A nanobody against a DUF2384 domain-containing protein from Rhodoferax

The starting design was a nanobody that used all three CDRs and part of its framework to cover a largely helical surface of a DUF2384 domain-containing protein from Rhodoferax sp. None of these binders was made or assayed, and all structures and binding effects are predictions.

Target sequence: MPVTASVPTTQPDPGIVLAKATLKAATLLGFTGTVLGKVIGLSEASISRIGMGGRPLQPHTKEGELAALLVRTFSALDAMVGNDPQCRLAWLTSHNKALNGTPKDLMQTVQGLVLVTGYLDSMRTKI

Starting nanobody: QVQLAESGGGLVQAGGSLRLSCAASGRTSSIWLMGWFRQAPGKERDFVAGIMMRDGNAYYADSVKGRFTITRDNYKNTLYLQMDSLKPEDTAVYYCKGVEFKGGGEPSEQVWGQGTLVTVSS

Here is the predicted structure of the unmutated complex.
């Protein structure tokens, strides 16, 4: 018998789990693959491979950390708007005076994503 | 609990104006966001305008930008929707909504008013 060097991947893979969560969040935020690529720092080809299930999104990489931040941003926004998709999208596409920009556009840079996440986190605090 | 009551609806000719009010009562300090939604006959509720209670940032559906203005009066616990340049497609029942912070990882709670009818005739 030849050596069987690999074990079948029947267990949940954290990279696959993060990839699925990221794609779902991007879809619900109305992001194209091009926009998602700008947000998490991956090429359109890489986003396409992730969407087809051919590539995991490893949590402990820079793109994995940005993807996790995007998922957190979606969760915070969704909670703030009471799970309303229309309100969520209107918020994303409207100019926000506190952020001095449109959140969807800001999120396409690392600095802007951090700013948007921080804004939403500050709105969720009791203080 | 928070309760919301809308008023100010009515019949108006196209190009006209109306101002809706939403009076909030009860424990209003936990409301993160307030807003207006509308429902035309046979359609789902559509978002119109919202305002963040903490910093007053307002945002609008594309269909009403430049024509509608959401404002608040924190002293009276009242939300307003000034509707200008009204069109027949603005005809709907308008609902006030509040989203309440629960804390501790609890889901947000939505509160709705009973609605006020706006009819815009051509």
């Amino acid at each position: 018998m030849p050596v069987t060097a690999s074990v079948p991947t029947t267990q949940p893979d954290p990279g696959i789990v993060l990839a699925k969560a990221t794609l779902k969040a991007a879809t619900l935020l109305g992001f194209t693959g091009t926009v998602l690529g700008k947000v998490i720092g991956l090429s359109e080809a890489s986003i396409s491979r992730i969407g087809m299930g051919g590539r995991p999104l490893q949590p402990h990489t820079k793109e994995g950390e940005l993807a996790a931040l995007l998922v957190r941003t979606f969760s915070a926004l969704d909670a703030m708007v009471g799970n309303d998709p229309q309100c969520r999208l209107a918020w994303l596409t409207s100019h926000n005076k506190a952020l001095n920009g449109t959140p969807k556009d800001l999120m396409q840079t690392v600095q802007g994503l951090v700013l948007v996440t921080g804004y939403l986190d500050s709105m969720r605090t009791k203080i | 609990q928070v309760q919301l009551a809308e008023s100010g609806g009515g019949l108006v000719q196209a190009g006209g104006s109306l101002r809706l009010s939403c009076a909030a009562s009860g424990r209003t300090s936990s409301i993160w966001l307030m807003g207006w939604f509308r429902q035309a006959p046979g359609k789902e509720r559509d978002f119109v305008a919202g305002i963040m209670m903490r910093d007053g940032n307002a945002y609008y559906a594309d269909s009403v930008k430049g024509r509608f203005t959401i404002t608040r009066d924190n002293y009276k616990n009242t939300l307003y929707l000034q509707m200008d340049s009204l069109k027949p497609e603005d005809t709907a029942v308008y609902y006030c909504k509040g989203v309440e912070f629960k804390g501790g990882g609890e889901p947000s709670e939505q509160v709705w008013g009973q609605g006020t009818l706006v009819t815009v005739s051509s």

Numbering runs sequentially along each chain and follows no antibody scheme. The binder's Trp32 in CDR1 and Met52 in CDR2 both rested on target Met80, and CDR2 also reached the target helix bearing Tyr119 and Met123. Framework Phe47 and CDR2 Tyr59 lay against another helix at target Cys87 and Ala90. CDR3 hydrogen-bonded to the target backbone at Ala79, Val81 and Gly82, and its Lys97 formed a salt bridge with target Asp84. Each mutant was compared with its parent, the best design up to that point.

The first mutant changed Asp55 to Met in CDR2, where the aspartate had hydrogen-bonded to target Tyr119 and packed against it. The substitution was predicted to destabilize the complex severely, and no reliable binding pose emerged. Methionine is a poor hydrogen-bond partner for a tyrosine hydroxyl, so losing the carboxylate was a likely cause.

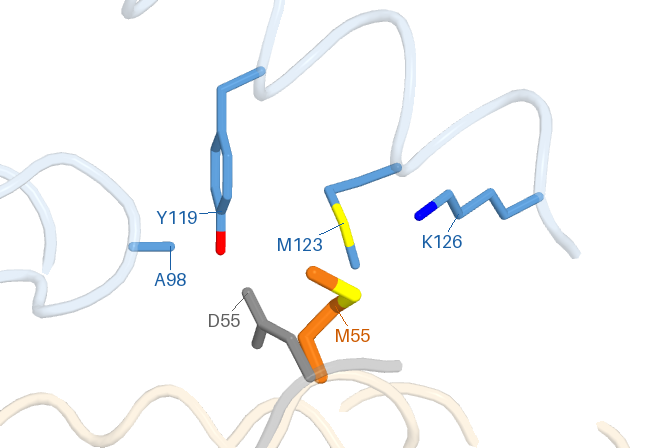
Asp55 to Met near target Ala98, Tyr119, Met123 and Lys126, with the old side chain in gray, the new one in orange and target residues in blue. Dashes in these pictures mark polar contacts in a single prediction; a bond that most other predictions lack is treated as absent in the text.

Nearby in CDR2, Asn57 was changed to Ser. The asparagine had leaned on the target's Lys97 and hydrogen-bonded to its backbone. The calculation disfavored this mutant and could not place it with confidence. Serine is also polar, but may have been too short to reach the target loop.

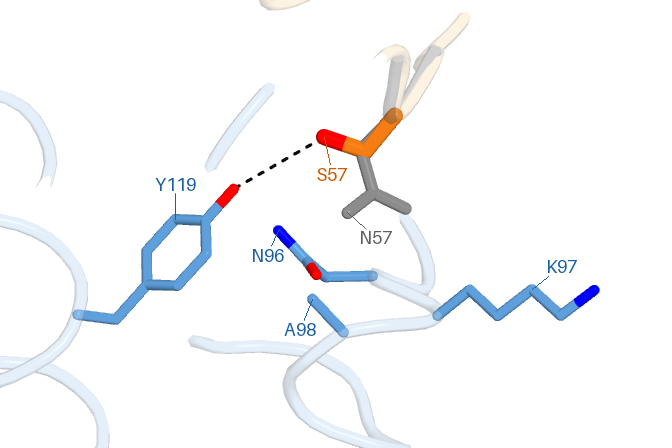
Asn57 to Ser, with target Asn96, Lys97, Ala98 and Tyr119.

Asp55 to Trp put a large aromatic ring in place of the binder's hydrogen-bond partner for target Tyr119. By the model, this mutant was much less likely to bind, and its pose was uncertain. Together with the methionine result, this suggested that extra nonpolar surface could not replace a short, charged acceptor here.

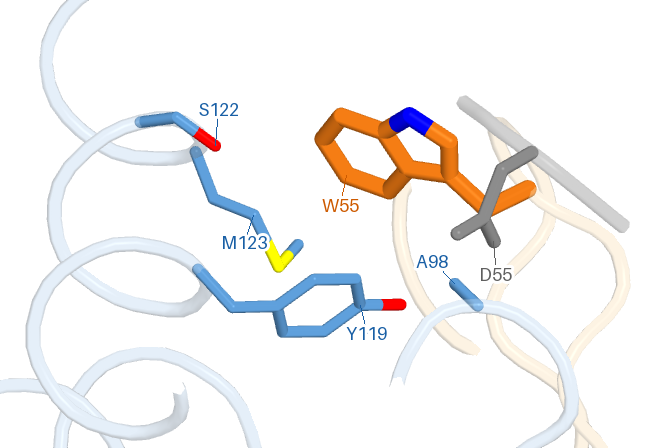
Asp55 to Trp, with target Ala98, Tyr119, Ser122 and Met123.

Tyr59 to Ile replaced the CDR2 ring that lay across target Cys87, Ala90 and Trp91. The modelled interface was about as good as before, and the starting design remained the parent. Isoleucine kept the contact with Trp91 and reached target Ser94, while binder Met52 lost touch with target Tyr119. This particular rearrangement appeared to be tolerated, without offering an advantage.

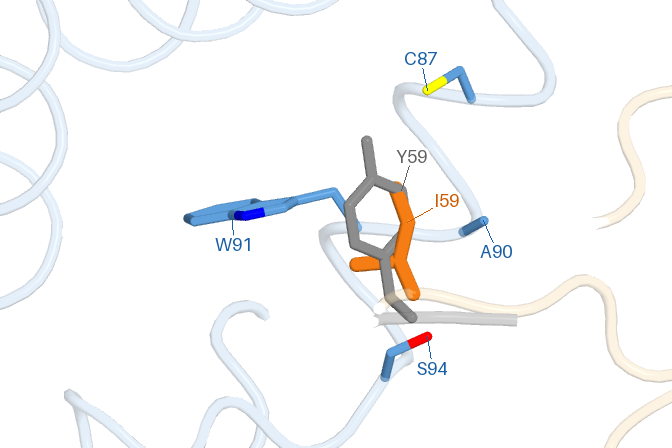
Tyr59 to Ile, with target Cys87, Ala90, Trp91 and Ser94.

The next mutant combined Met52 to Asn in CDR2 with Phe101 to Met in CDR3. Met52 had nestled among target Met80, Tyr119 and Met123, and Phe101 had rested on target Lys126. The pair was strongly disfavored by the calculation, which found no dependable pose. A polar amide seemed ill suited to the hydrophobic surroundings of position 52, but this mutant could not separate the two effects.

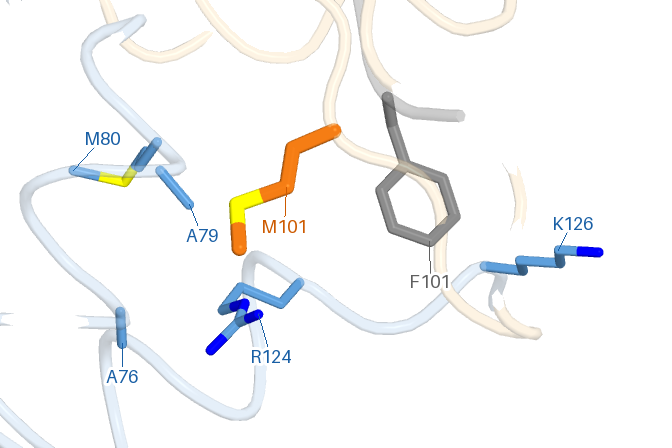
Phe101 to Met, with the mutant overlaid on the earlier design's pose beside target Ala76, Ala79, Met80, Arg124 and Lys126.

Phe101 to Gln, made alone, exchanged the ring against target Lys126 for a polar side chain. It was predicted to stabilize the complex, and the mutant became the parent. Glutamine only grazed target Arg124 and Lys126, and binder Met52 again lost its contact with target Tyr119, so the contacts did not explain the gain. A polar residue may simply have been more comfortable beside these charged side chains.

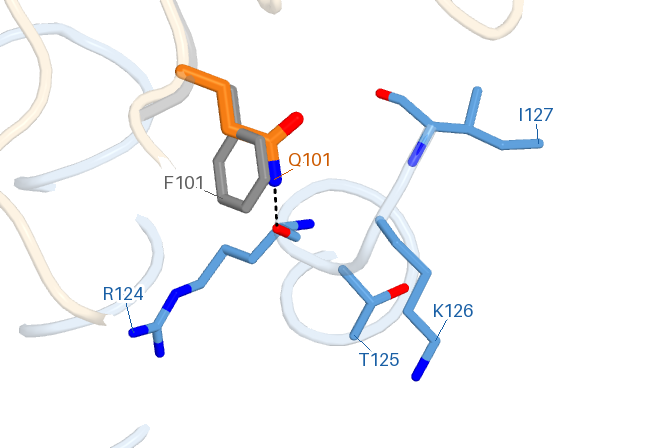
Phe101 to Gln, with target Arg124, Thr125, Lys126 and Ile127.

Further along CDR3, Gln110 was changed to Thr. The glutamine had lain against target Gly82 and hydrogen-bonded to its backbone. Predicted binding hardly moved, and the parent was kept. The shorter threonine just brushed Gly82, which suggested that the hydrogen bond contributed little.

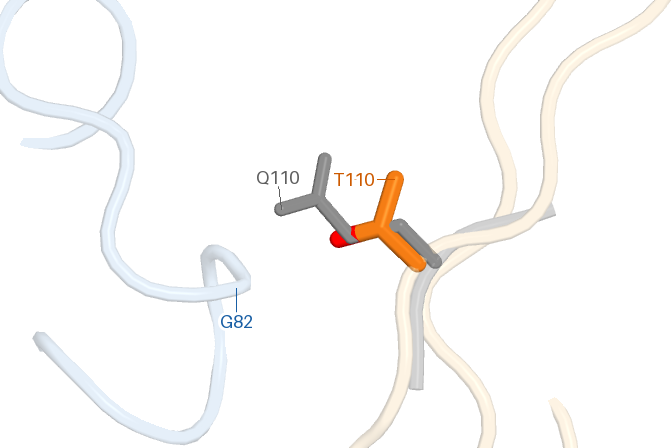
Gln110 to Thr, with target Gly82.

The binder's Lys97, at the base of CDR3, was then changed to Arg. In this parent the lysine hydrogen-bonded to the backbone of target Val81. The modelled interface improved, and Arg97 was carried forward with Gln101. Arginine made the same bond, while binder Arg45 lost a backbone hydrogen bond to target Gln86 and binder Gln110 stopped packing on Gly82. The guanidinium group may have offered the Val81 carbonyl better geometry, though the contacts showed no clear gain.

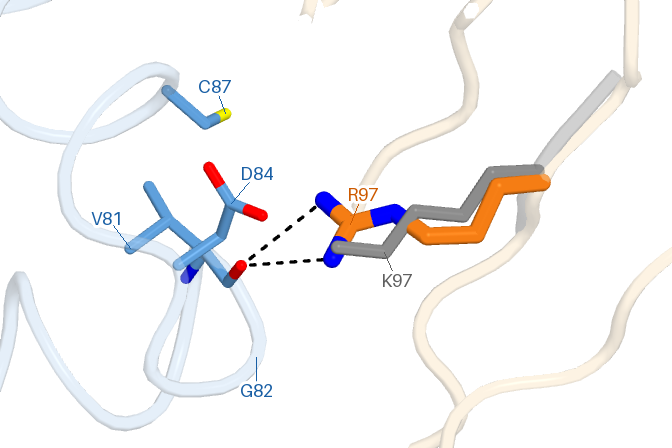
Binder Lys97 to Arg, with target Val81, Gly82, Asp84 and Cys87.

Tyr59 to Arg was paired with Gln101 to Val. The tyrosine had covered target Cys87, Ala90 and Trp91, and the glutamine had been in contact with target Lys126. This mutant was far less likely to bind, by the model, and had no well-defined pose. Placing a charge on a nonpolar patch was a plausible cause, but the valine could also have contributed.

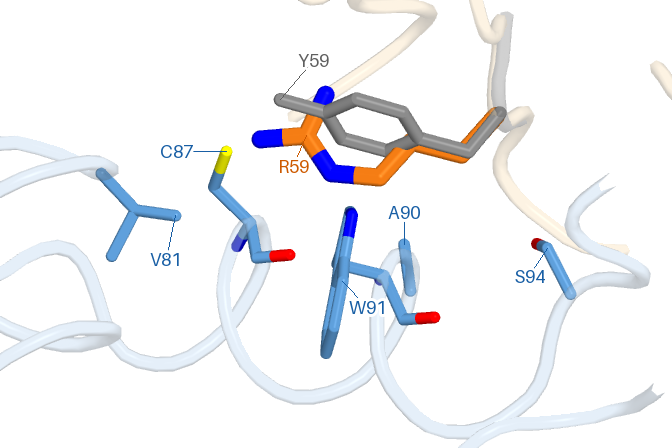
Tyr59 to Arg, with the mutant overlaid on the earlier design's pose beside target Val81, Cys87, Ala90, Trp91 and Ser94.

Met52 to Asn was next made by itself, at the CDR2 position that packed on target Met80, Tyr119 and Met123. The modelled interface deteriorated sharply. The nanobody adopted a different pose, in which Asn52 hydrogen-bonded to target Ser94. This substitution was therefore damaging on its own, probably because the original pose relied on a hydrophobic side chain in that pocket.

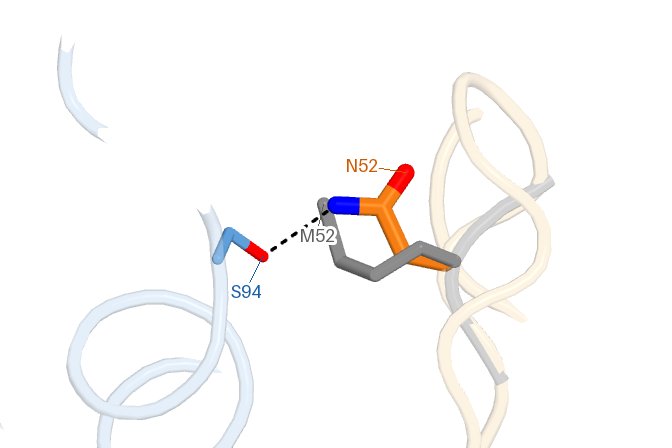
Met52 to Asn near target Ser94, with the old binder overlaid on the new pose.

In CDR1, Ser29 to Val altered a residue that had no consistent contact with the target. The calculation showed no real preference, and the parent stayed. Valine made no lasting contact either, as would be expected of a position outside the interface.

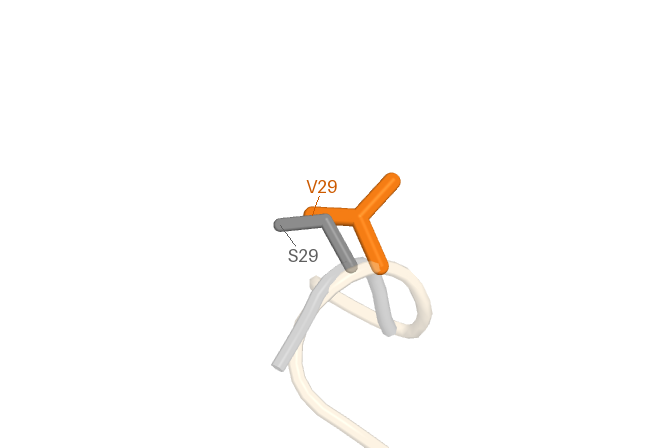
Ser29 to Val, with no target residue close enough to be drawn.

Leu33 to Asn in CDR1 came together with Met52 to Phe in CDR2. In this parent Leu33 touched target Val81, and Met52 lay against target Met80, Tyr119 and Met123. The combination was predicted to stabilize the complex, and both substitutions passed into the new parent. Phe52 kept the methionine's partners and added target Trp91 and Leu120, while Asn33 hydrogen-bonded to the Met80 backbone. Binder Phe37 gained a contact with target Cys87, and binder Asn57 lost its bond to the target's Lys97. A better-filled pocket and a new backbone bond were both reasonable explanations, and neither substitution could be credited alone.

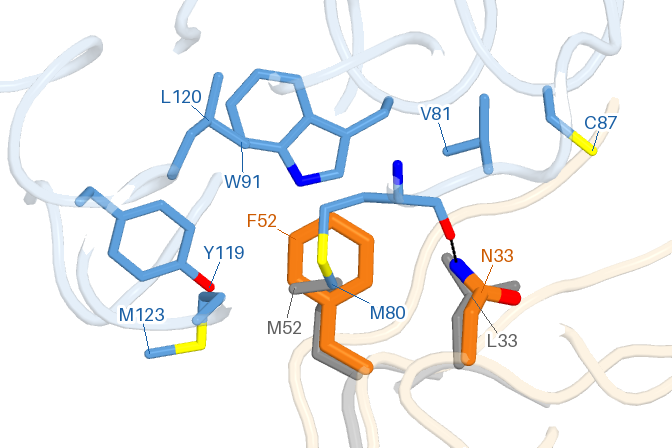
Met52 to Phe and Leu33 to Asn, with target Met80, Val81, Cys87, Trp91, Tyr119, Leu120 and Met123.

Gly104 to Tyr added a large side chain at a CDR3 position that had not engaged the target. Predicted binding was essentially unchanged, and the substitution was not kept. The tyrosine found no stable partner, presumably because this part of the loop lay beyond the binding surface.

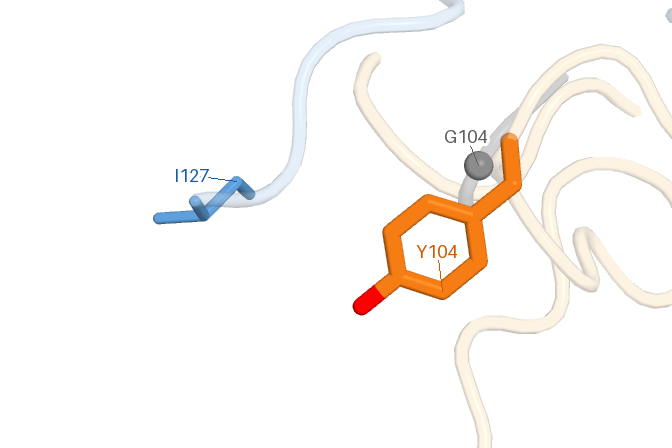
Gly104 to Tyr, with target Ile127.

Gly104 to Ser put a small polar group at the same free position. The calculation rated this mutant level with the parent, which was retained. Serine also stayed clear of the target. The bond from binder Asn33 to the target Met80 backbone disappeared at no evident cost, hinting that it was not essential.

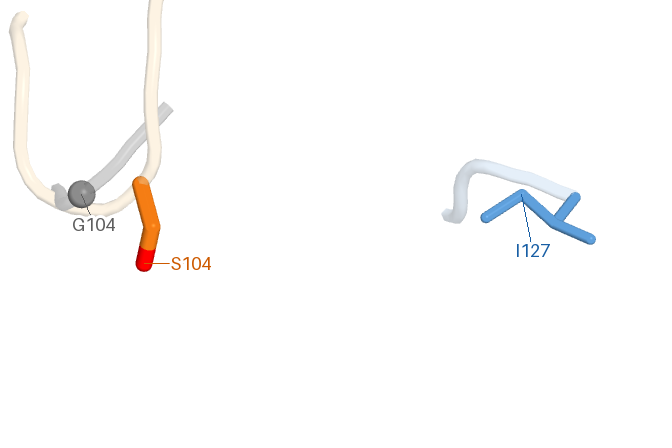
Gly104 to Ser, with target Ile127.

Phe52 to Asn was combined with Gln101 to Phe. Phe52 had filled the pocket formed by target Met80, Trp91, Tyr119, Leu120 and Met123, whereas Gln101 had no persistent contact in this parent. The model predicted a large destabilization of the complex. Asn52 made only a glancing contact with target Ser94, and Phe101 now lay on target Cys87 and Ala90, indicating that the nanobody had shifted. Binder Asn33 and Arg54 lost their bonds to the target backbone, and binder Tyr59 left Cys87. Both substitutions may have contributed, but the result matched the earlier effect of Asn52 alone.

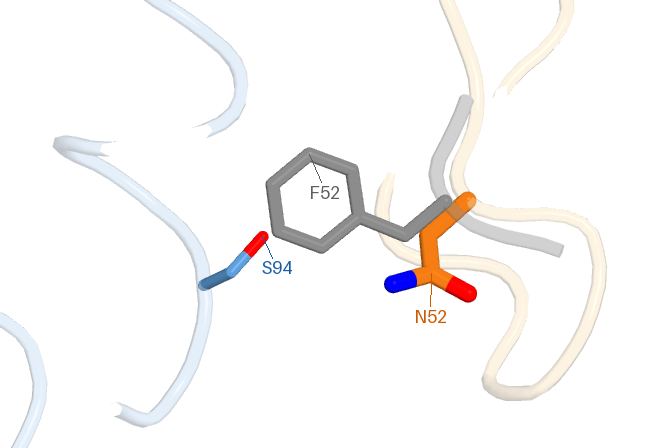
Phe52 to Asn near target Ser94, with the old binder overlaid on the new pose.

Tyr59 to Leu placed an aliphatic side chain where the ring had spanned target Cys87, Ala90 and Trp91. The calculation heavily disfavored it. Leucine held on to Ala90 and Trp91 but not Cys87. Binder Phe37 also lost Cys87, binder Phe47 lost Ala90 and binder Asn33 lost its backbone bond, although Phe52 gained target Val81. The tyrosine may have supported the neighboring framework packing in this parent. Since isoleucine had been tolerated in the starting design, side-chain shape or the intervening substitutions probably mattered, beyond the loss of the ring.

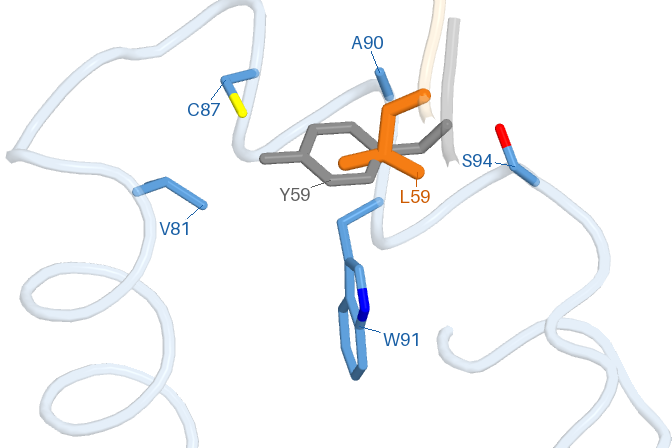
Tyr59 to Leu, with target Val81, Cys87, Ala90, Trp91 and Ser94.

Ser108 to Leu removed a CDR3 hydroxyl that had hydrogen-bonded to the backbone of target Ala79. The modelled interface neither improved nor deteriorated appreciably, and the parent was kept. Leucine packed against Ala79 instead, apparently an even trade for the hydrogen bond.

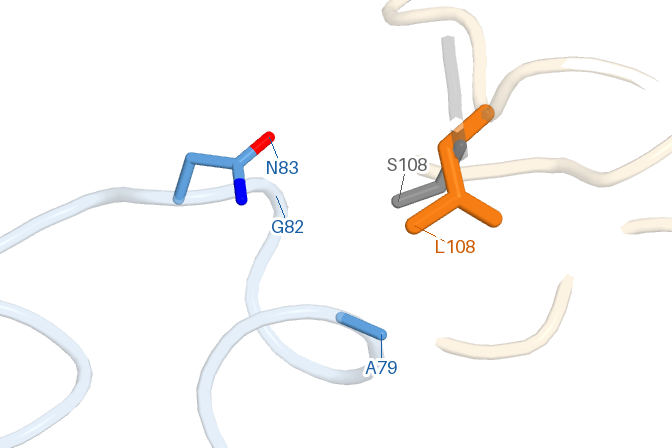
Ser108 to Leu, with target Ala79, Gly82 and Asn83.

The best design overall carried Leu33 to Asn, Met52 to Phe, Lys97 to Arg and Phe101 to Gln. It had a confidently modelled interface and was predicted to be far more likely to bind than the starting nanobody.

Final nanobody: QVQLAESGGGLVQAGGSLRLSCAASGRTSSIWNMGWFRQAPGKERDFVAGIFMRDGNAYYADSVKGRFTITRDNYKNTLYLQMDSLKPEDTAVYYCRGVEQKGGGEPSEQVWGQGTLVTVSS

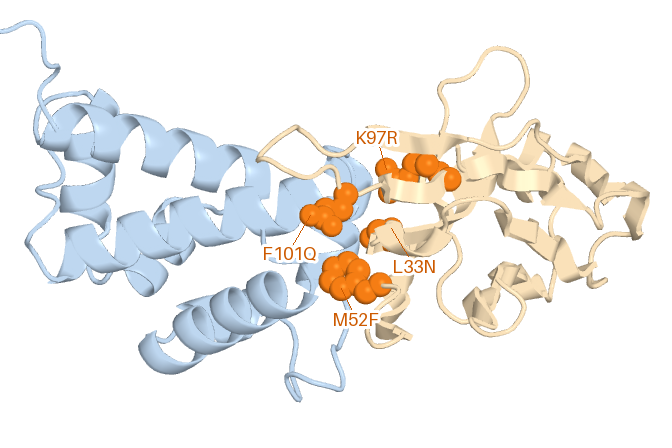
The whole final complex, with the target in pale blue, the binder in pale orange and the side chains that differ from the start as orange spheres.

The predictions favored a large hydrophobic residue at binder position 52, filling the pocket of target Met80, Trp91, Tyr119, Leu120 and Met123. Phenylalanine served there in the best design, accompanied by Asn33. Beside it they favored Asp55 as a partner for target Tyr119, and Asn57, which ended up hydrogen-bonded to target Trp91 and Asn96. Tyr59 was the safest cover for target Cys87 and Ala90, alongside framework Phe37 and Phe47, which were never varied. In CDR3, arginine was preferred to lysine at 97 against the target Val81 backbone, and glutamine to phenylalanine at 101. Binder positions 29, 104, 108 and 110 tolerated the substitutions tried but gained nothing from them. The changes to avoid, by the model, were asparagine at 52, bulky nonpolar residues at 55, serine at 57, and leucine or possibly arginine at 59.